Mutating a minibinder against the Pfs230 6-Cys domain

A binder at this site had to cover exposed hydrocarbon and aromatic side chains while accommodating the charged and polar groups around them, which are costly to take out of water. The target was a 6-Cys domain of gametocyte surface protein P230 from Plasmodium falciparum, and the binder was a helical protein of 77 residues. All structures and binding changes here were predicted by computation, and none was observed experimentally.

Target sequence: KIKGCNFHESKLDYFNENISSDTHECTLHAYENDIIGFNCLETTHPNEVEVEVEDAEIYLQPENCFNNVYKGLNSVDITTILKNAQTYNINNKKTPTFLKIPPYNLLEDVEISCQCTIKQVVKKIKVIITKNDTVLLKRE

Starting binder: GLSKLSPKQEKFFDLVAEAILEIGKDNGLEFVTEEIVEKIINKFKKKKSLKLASDFYTRFIVSLQKPDEEKKKLFNQ

Structure prediction before any mutation:
Amino acid sequence: KIKGCNFHESKLDYFNENISSDTHECTLHAYENDIIGFNCLETTHPNEVEVEVEDAEIYLQPENCFNNVYKGLNSVDITTILKNAQTYNINNKKTPTFLKIPPYNLLEDVEISCQCTIKQVVKKIKVIITKNDTVLLKRE
Amino acid sequence: GLSKLSPKQEKFFDLVAEAILEIGKDNGLEFVTEEIVEKIINKFKKKKSLKLASDFYTRFIVSLQKPDEEKKKLFNQ
Repeated sequence: KIKGCNFHESKLDYFNENISSDTHECTLHAYENDIIGFNCLETTHPNEVEVEVEDAEIYLQPENCFNNVYKGLNSVDITTILKNAQTYNINNKKTPTFLKIPPYNLLEDVEISCQCTIKQVVKKIKVIITKNDTVLLKRE
Repeated sequence: GLSKLSPKQEKFFDLVAEAILEIGKDNGLEFVTEEIVEKIINKFKKKKSLKLASDFYTRFIVSLQKPDEEKKKLFNQ
């Protein structure tokens, strides 16, 4: 299982955390080698049908989360925070999106976020990437 | 014989297959081959289930946290 914010009505057995339908924000703590998932798609069409939804009714902010994420109020490229970050998505509006946390060297915790809007309802994922231990950040 | 699929459905299955192959290559996973991936995706095409393809893709992503032995089990279906 992975660390994931699943805002969909149906629980997904591969997420460690599934969010109730009345919760609009999910906060996760991440470390090296974690995979973070964000699923906000209403999957009333998962088995057989194309999702027929206009862009104005379902969208991500930033549009290409997790390639870009919010740090504070600014949209930034994830690689400015996590140099070798890998992202995975097939359809960034209608399927889950994923971030694999690379080895990193952070002197302080960093919070990033993305949000999605589904039929005017906003859902937000916050990911807190925990600073490295002092031992891992040794200098000669 | 392939079942009739819409162009949008065909594109989705193609994108899933391509994504799996690219991830396998990027992670040095020799067992993720075109033959195996096509076989798996064609099973989902026969069922016309985008969800099964999406779920398989997701389970593969989740498996990247695990030893290669565990990853292989996903492809031995």

At the start, binder helix 1 laid Phe12, Leu15 and Val16 against target Ile90, and Ile23 against target Tyr88. Helix 3 shared both of those partners and also reached target Tyr14, Ile35 and Phe98. Each mutant was built from and compared with the working design, meaning the best binder up to that point.

My guess from the prediction was that Lys8Tyr left binding about unchanged. In helix 1, the lysine had rested on target Glu50, near the like charge of target Lys94. The tyrosine touched target Val51 and hydrogen-bonded to target Asn92, but binder Arg59 lost its salt bridge to target Asp13. Gains and losses may have cancelled, and Lys8 stayed.

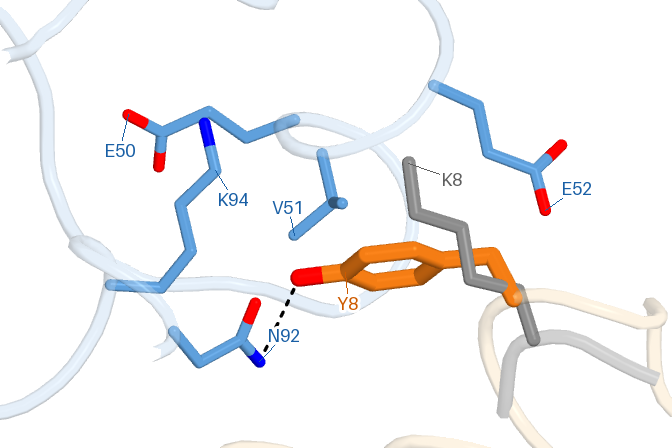
Lys8Tyr, with the old side chain in gray, the new one in orange, and target residues including Glu50, Asn92 and Lys94 in blue. Here and below, any dashes link polar atoms that lie close in one sampled model; the discussion ignores those that don't recur across predictions.

It seemed that Ser6Arg, placed in the working design, was favorable to predicted binding. This loop serine had hydrogen-bonded to target Glu50, whereas the arginine found no lasting partner, though binder Leu50 now met target Val49. Longer-range attraction to the acidic target loop was plausible, but the direct contacts did not explain the gain. Arg6 was carried forward.

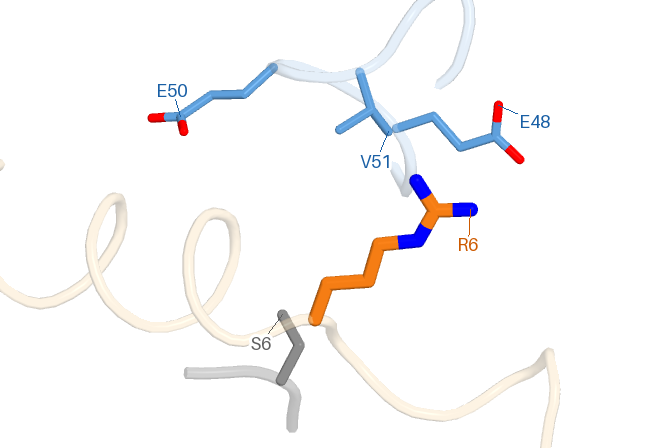
Ser6Arg near target Glu48, Glu50 and Val51.

So, the Ser54Phe mutant versus the working design: they were predicted to bind about the same. The helix 3 serine had only grazed target Thr95, while the ring covered target Ile90, Thr95 and Pro96. Binder Phe12 lost its own contact with that threonine, so the new packing may partly have replaced old packing. The mutant was set aside.

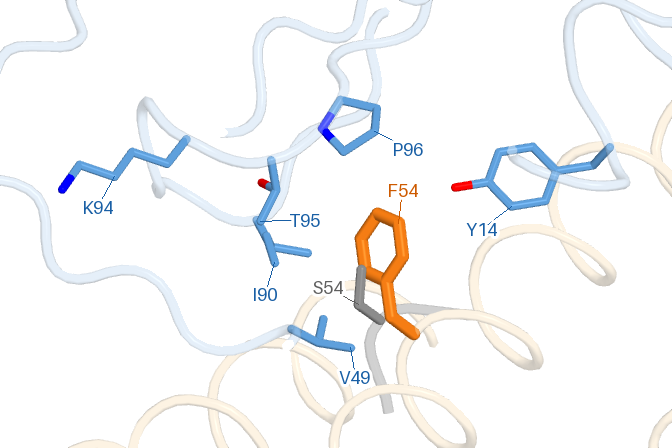
Ser54Phe with target Ile90, Thr95 and Pro96.

I called Lys48Trp + Ile61Lys + Leu64Ala a heavy loser for predicted binding. Binder loop residue Lys48 had made no regular contact. In helix 3, Ile61 had sat among target Ile35, Tyr88 and Phe98, with binder Leu64 on the same tyrosine. The mutant could not be placed reliably, so its contacts were unknown. Putting a charge into a hydrophobic patch while trimming its neighbor was a likely cause, though no mutation was isolated. None was kept.

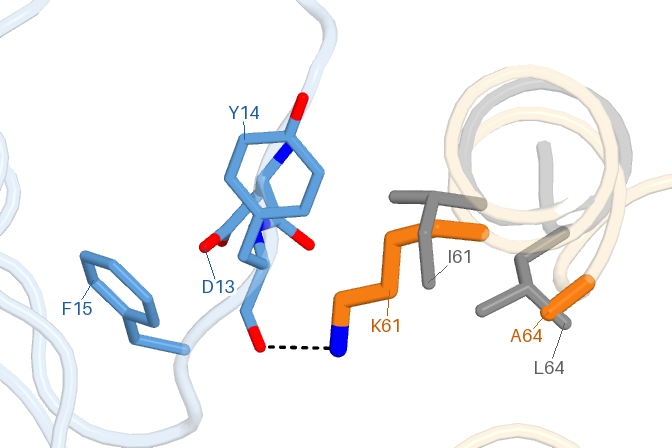
Ile61Lys + Leu64Ala, with the old binder overlaid on the new pose, near target Asp13, Tyr14 and Phe15.

When Ser54Phe + Arg59Ser + Val62Ile was introduced, the modelled complex was slightly tighter. Binder Phe54 again covered target Ile90, Thr95 and Pro96. Further along helix 3, position 59 had no stable partner before or after, and the larger Ile62 kept target Ile2 while adding target Tyr14. The binder shifted, and its Asn27 hydrogen-bonded to target Gln86 and Lys100. Since Ser54Phe alone had been neutral, the gain appeared to need at least one companion. All three were carried forward.

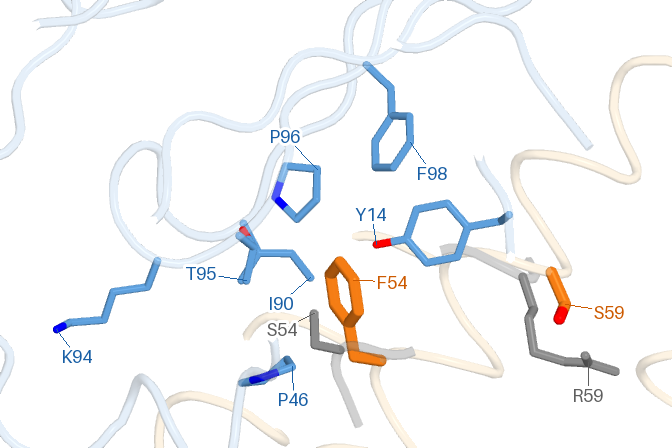
Ser54Phe + Arg59Ser with target Tyr14, Ile90, Thr95 and Pro96.

My guess from the model was that Leu15Ala + Ala17Glu + Glu18Lys strengthened binding slightly. Shortening binder residue 15 gave up most of its contact with target Ile90, and positions 17 and 18 engaged nothing on the target in either form. The contacts left the gain unexplained. All three helix 1 mutations entered the working design.

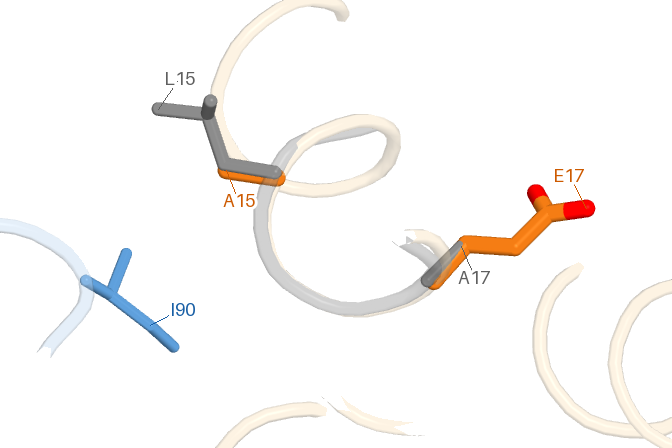
Leu15Ala + Ala17Glu with target Ile90.

It seemed that Ala19Leu + Asp26Thr + Lys51Val was inconsequential for computed binding. In helix 1, Leu19 reached target Ile90 more fully than alanine had, while Thr26 traded a backbone hydrogen bond to target Gln86 for packing. In helix 3, Val51 leaned on target His45 and Asn47, along a loop the lysine had only brushed. The extra packing brought no net benefit, and the mutant was dropped.

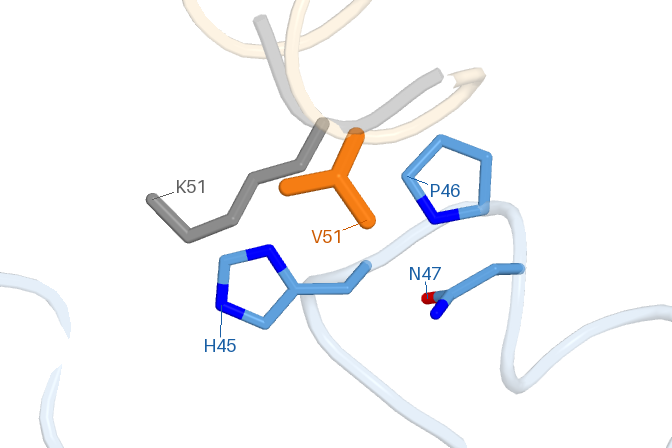
Lys51Val beside target His45, Pro46 and Asn47.

So, Ala15Val + Ile23Trp + Leu50Trp versus the working design: the mutant was predicted to bind far more weakly. Binder Val15 regained target Ile90, binder Trp23 stayed on target Tyr88, and Trp50 in helix 3 spread from target Pro46 to Asn47 and Glu52. However, binder Asn27 lost its bond to target Gln86, and binder Phe54 left target Thr95. The bulky indoles may have disturbed the seating of the helices. Nothing was retained.

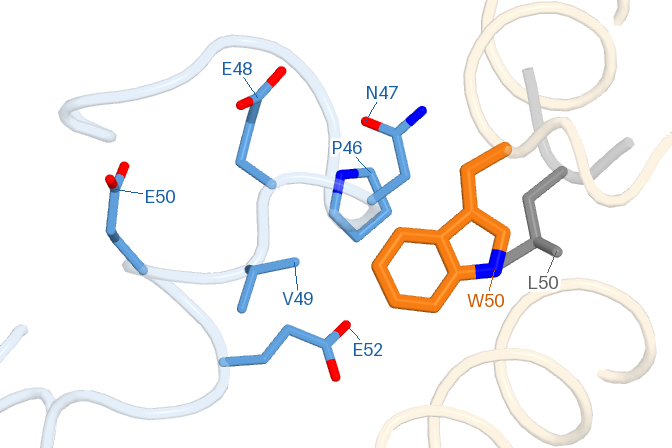
Leu50Trp with target Pro46, Asn47 and Glu52.

I called Tyr57Phe a loser for predicted binding. The helix 3 tyrosine had lain against target Ile90. Without its hydroxyl, the ring also touched target Asn89 and Phe98, while binder Ile61 lost that phenylalanine. The hydroxyl had no identified hydrogen bond to the target, so it may instead have helped position the ring. Tyr57 stayed.

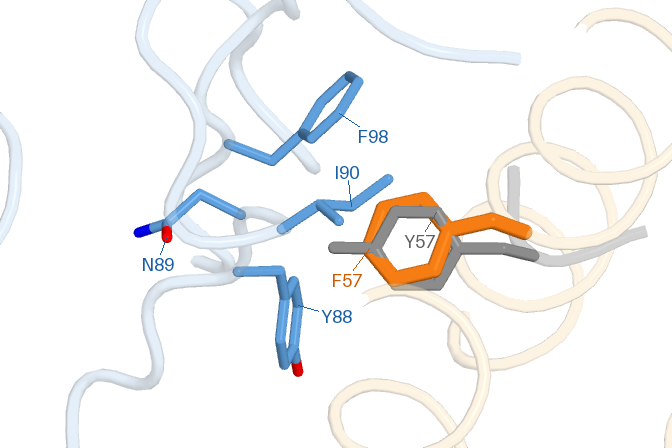
Tyr57Phe among target Tyr88, Asn89, Ile90 and Phe98.

When Lys8Tyr + Leu50Phe + Phe54Ser was introduced, the computed complex was weaker. Binder Tyr8 added hydrogen bonds to the backbone of target Glu50 and Val51, and binder Phe50 added target Asn47. Serine at binder position 54 kept target Pro46 but released target Ile90, Thr95 and Pro96, and binder Phe12 also left that isoleucine. Peripheral gains apparently could not repay the lost central packing, and the working design stood.

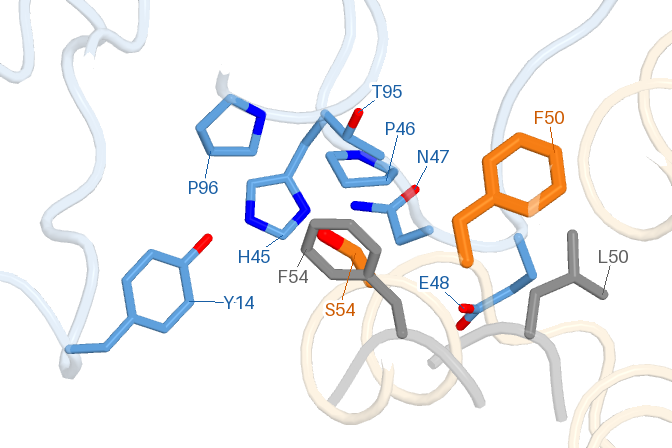
Phe54Ser + Leu50Phe with target Pro46, Asn47, Thr95 and Pro96.

My guess, going by the computation, was that Lys8Asn + Ile61Phe + Ile62Met weakened binding greatly. Binder residue 8 moved from target Glu52 to Glu50. Binder Phe61 and Met62 kept the isoleucines' partners, and the ring also reached target Lys100. Yet binder Leu64 came off target Tyr88, and binder Phe54 off target Pro96. Shape probably mattered here as well as hydrophobicity. The set was discarded.

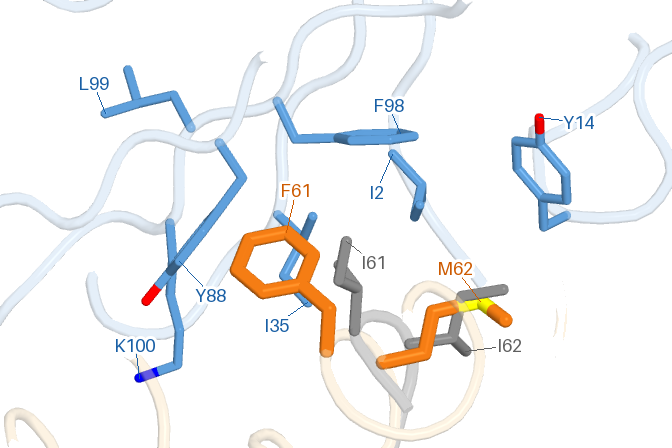
Ile61Phe + Ile62Met with target Ile2, Tyr14, Ile35, Tyr88, Phe98 and Lys100.

It seemed that Leu64Val made little difference to modelled binding. The leucine had touched target Ile35, Tyr88 and Lys100, and the shorter valine reached only the lysine. Binder Leu50 gained contact with target Asn47, perhaps in compensation. The position appeared to tolerate some trimming, but Leu64 stayed.

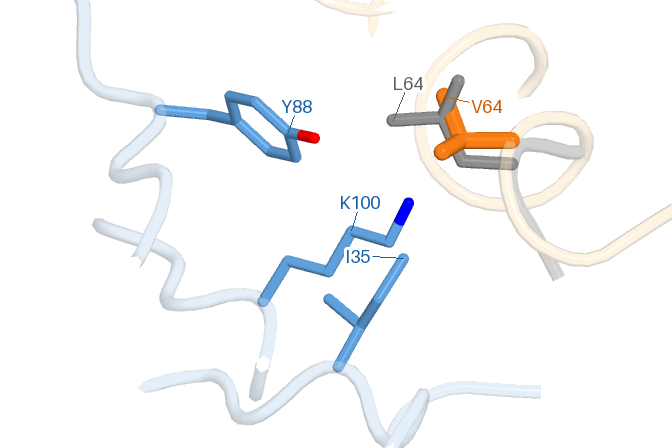
Leu64Val facing target Ile35, Tyr88 and Lys100.

So, Asn27Glu + Lys51Tyr + Tyr57Leu versus the working design: the mutant was expected to bind far more weakly. Binder Asn27 had bonded to target Gln86 and Lys100, binder Lys51 had skimmed target Pro46 and Asn47, and binder Tyr57 had covered target Ile90. No trustworthy arrangement emerged for the mutant, so blaming the lost amide or the lost ring remained conjecture. It was not pursued.

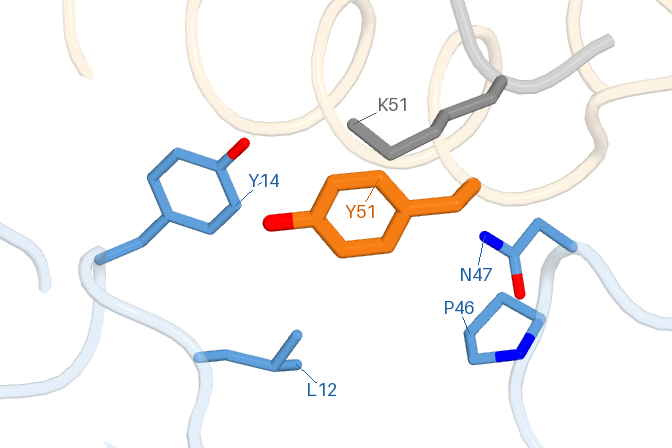
Lys51Tyr with target Leu12, Tyr14, Pro46 and Asn47.

I called Gln65Phe a loser for predicted binding, by a wide margin. The helix 3 glutamine had rested on target Ile35, and the ring added target Tyr88 and Lys100. The binder moved, its Ile61 leaving target Ile35 and its Asn27 leaving target Gln86. The ring may have competed for surface that its neighbors already used well. Gln65 stayed.

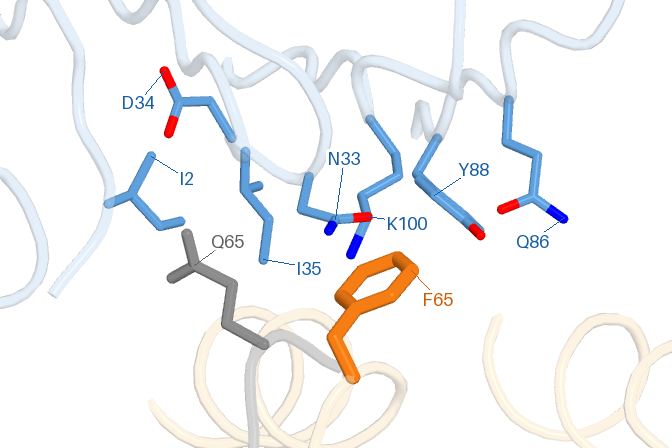
Gln65Phe with target Asn33, Ile35, Tyr88 and Lys100.

When Lys51Leu + Phe54Lys + Tyr57Leu was introduced, the predicted complex was weaker. Binder Leu51 found target Thr44, but binder Lys54 kept only target Thr95 of the ring's former partners, and binder Leu57 scarcely reached target Ile90. Removing both aromatic rings probably left that isoleucine poorly covered. The working design was unchanged.

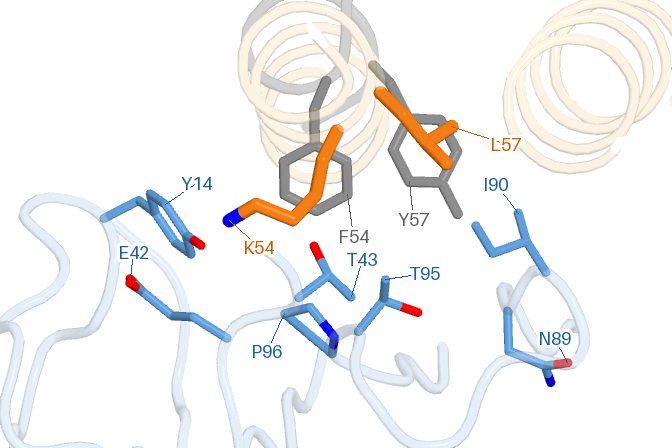
Phe54Lys + Tyr57Leu near target Ile90, Thr95 and Pro96.

My guess from the prediction was that Leu50Lys + Phe54Leu + Tyr57Val weakened binding severely. Binder residue 50 exchanged packing on target Pro46 for a salt bridge to target Glu50, and binder Leu54 and Val57 still touched target Ile90. But the binder changed position, and its Phe12, Asn27 and Ile62 lost target Ile90, Gln86 and Tyr14, respectively. The smaller aliphatic side chains may have failed to seat helix 3 as the rings had. None was adopted.

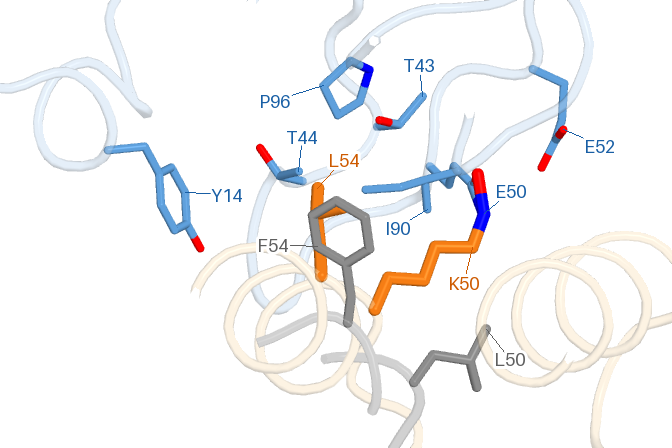
Phe54Leu + Leu50Lys with target Thr44, Glu50, Ile90 and Pro96.

It seemed that Ile62Trp, placed in the working design, was unfavorable to computed binding. The isoleucine had fitted against target Ile2 and Tyr14, whereas the tryptophan touched only target Lys1. Binder Phe12 also lost target Ile90. The indole was presumably too large for the original space, and Ile62 stayed.

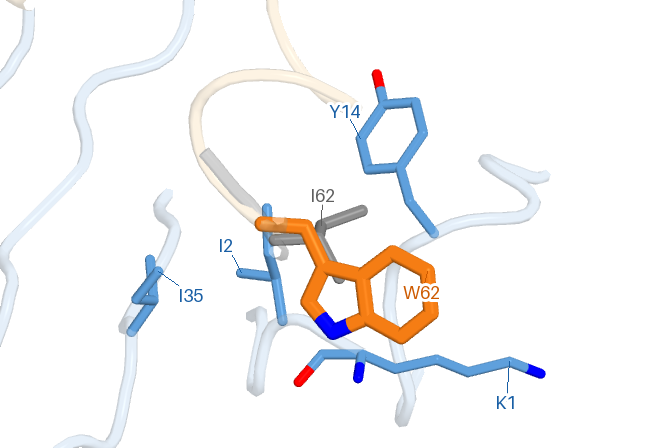
Ile62Trp with target Lys1, Ile2, Tyr14 and Ile35.

So, Asp26Ala versus the working design: the mutant was predicted to bind slightly more tightly. A backbone hydrogen bond to target Gln86 gave way to a glancing touch, so contacts did not account for the gain. Alanine suits a helix better than aspartate and has no charge to desolvate, and either might have helped. Ala26 was carried forward.

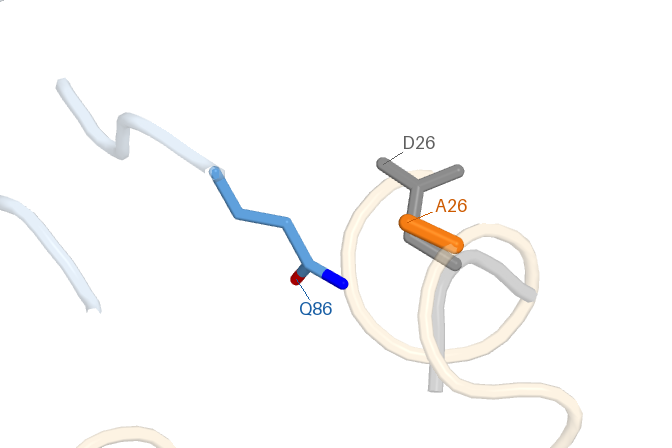
Asp26Ala beside target Gln86.

I called Gln65Asp a loser for modelled binding. In this working design, the glutamine touched target Ile35 and hydrogen-bonded to the backbone of target Asn33. Aspartate kept the packing but lost the bond, probably because it is shorter and lacks an amide donor. Binder Ile61 also slipped off target Ile35. Gln65 was retained.

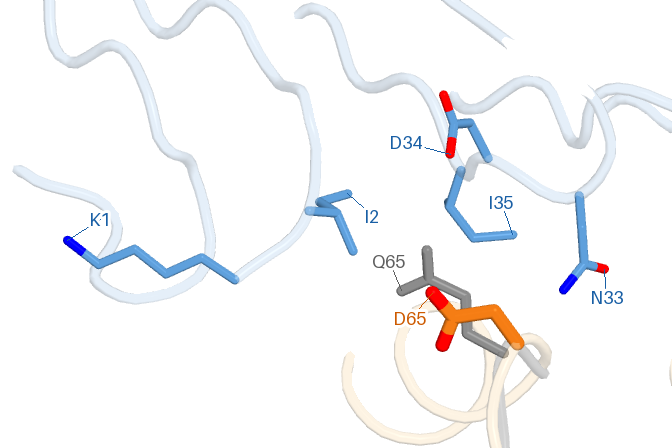
Gln65Asp near target Asn33, Asp34 and Ile35.

The best design overall carried Ser6Arg + Leu15Ala + Ala17Glu + Glu18Lys + Asp26Ala + Ser54Phe + Arg59Ser + Val62Ile. It was predicted to bind far better than the starting binder, with a confidently modelled interface.

Final binder: GLSKLRPKQEKFFDAVEKAILEIGKANGLEFVTEEIVEKIINKFKKKKSLKLAFDFYTSFIISLQKPDEEKKKLFNQ

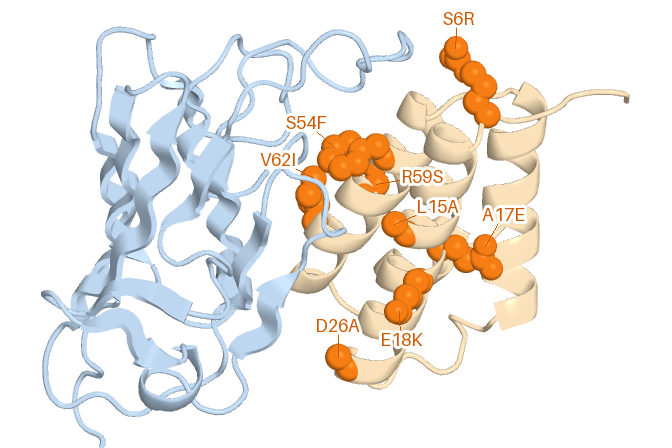
The final complex, with the target in pale blue, the binder in pale orange, and side chains that differ from the start as orange spheres.

Taken together, the predictions favored closely fitted hydrophobic packing with neutral amides at its border. Binder Phe12, Val16, Phe54 and Tyr57 surrounded target Ile90. Tyrosine was preferred to phenylalanine at 57, and every mutant that removed Phe54 fared worse, although each carried other mutations and adding that ring alone had been neutral. Binder Ile23, Ile61 and Leu64 covered target Tyr88, with Ile61 also reaching target Ile35 and Phe98, while binder Thr58 and Ile62 met target Tyr14. Moderately sized, branched side chains suited this patch. At the border, binder Asn27 bonded to target Gln86, a link missing from many weaker models, and binder Gln65 bonded to the backbone of target Asn33. Arginine at binder position 6 and, slightly, alanine at 26 were favored without firm contacts.

The predictions argued against large rings at binder positions 62 and 65, and against aspartate at 65. Less certainly, because the mutations came in groups, they disfavored extra bulk at 23 and 61 and lysine at 54 or 61. New contacts with the target's acidic loop did not rescue designs that had lost central packing.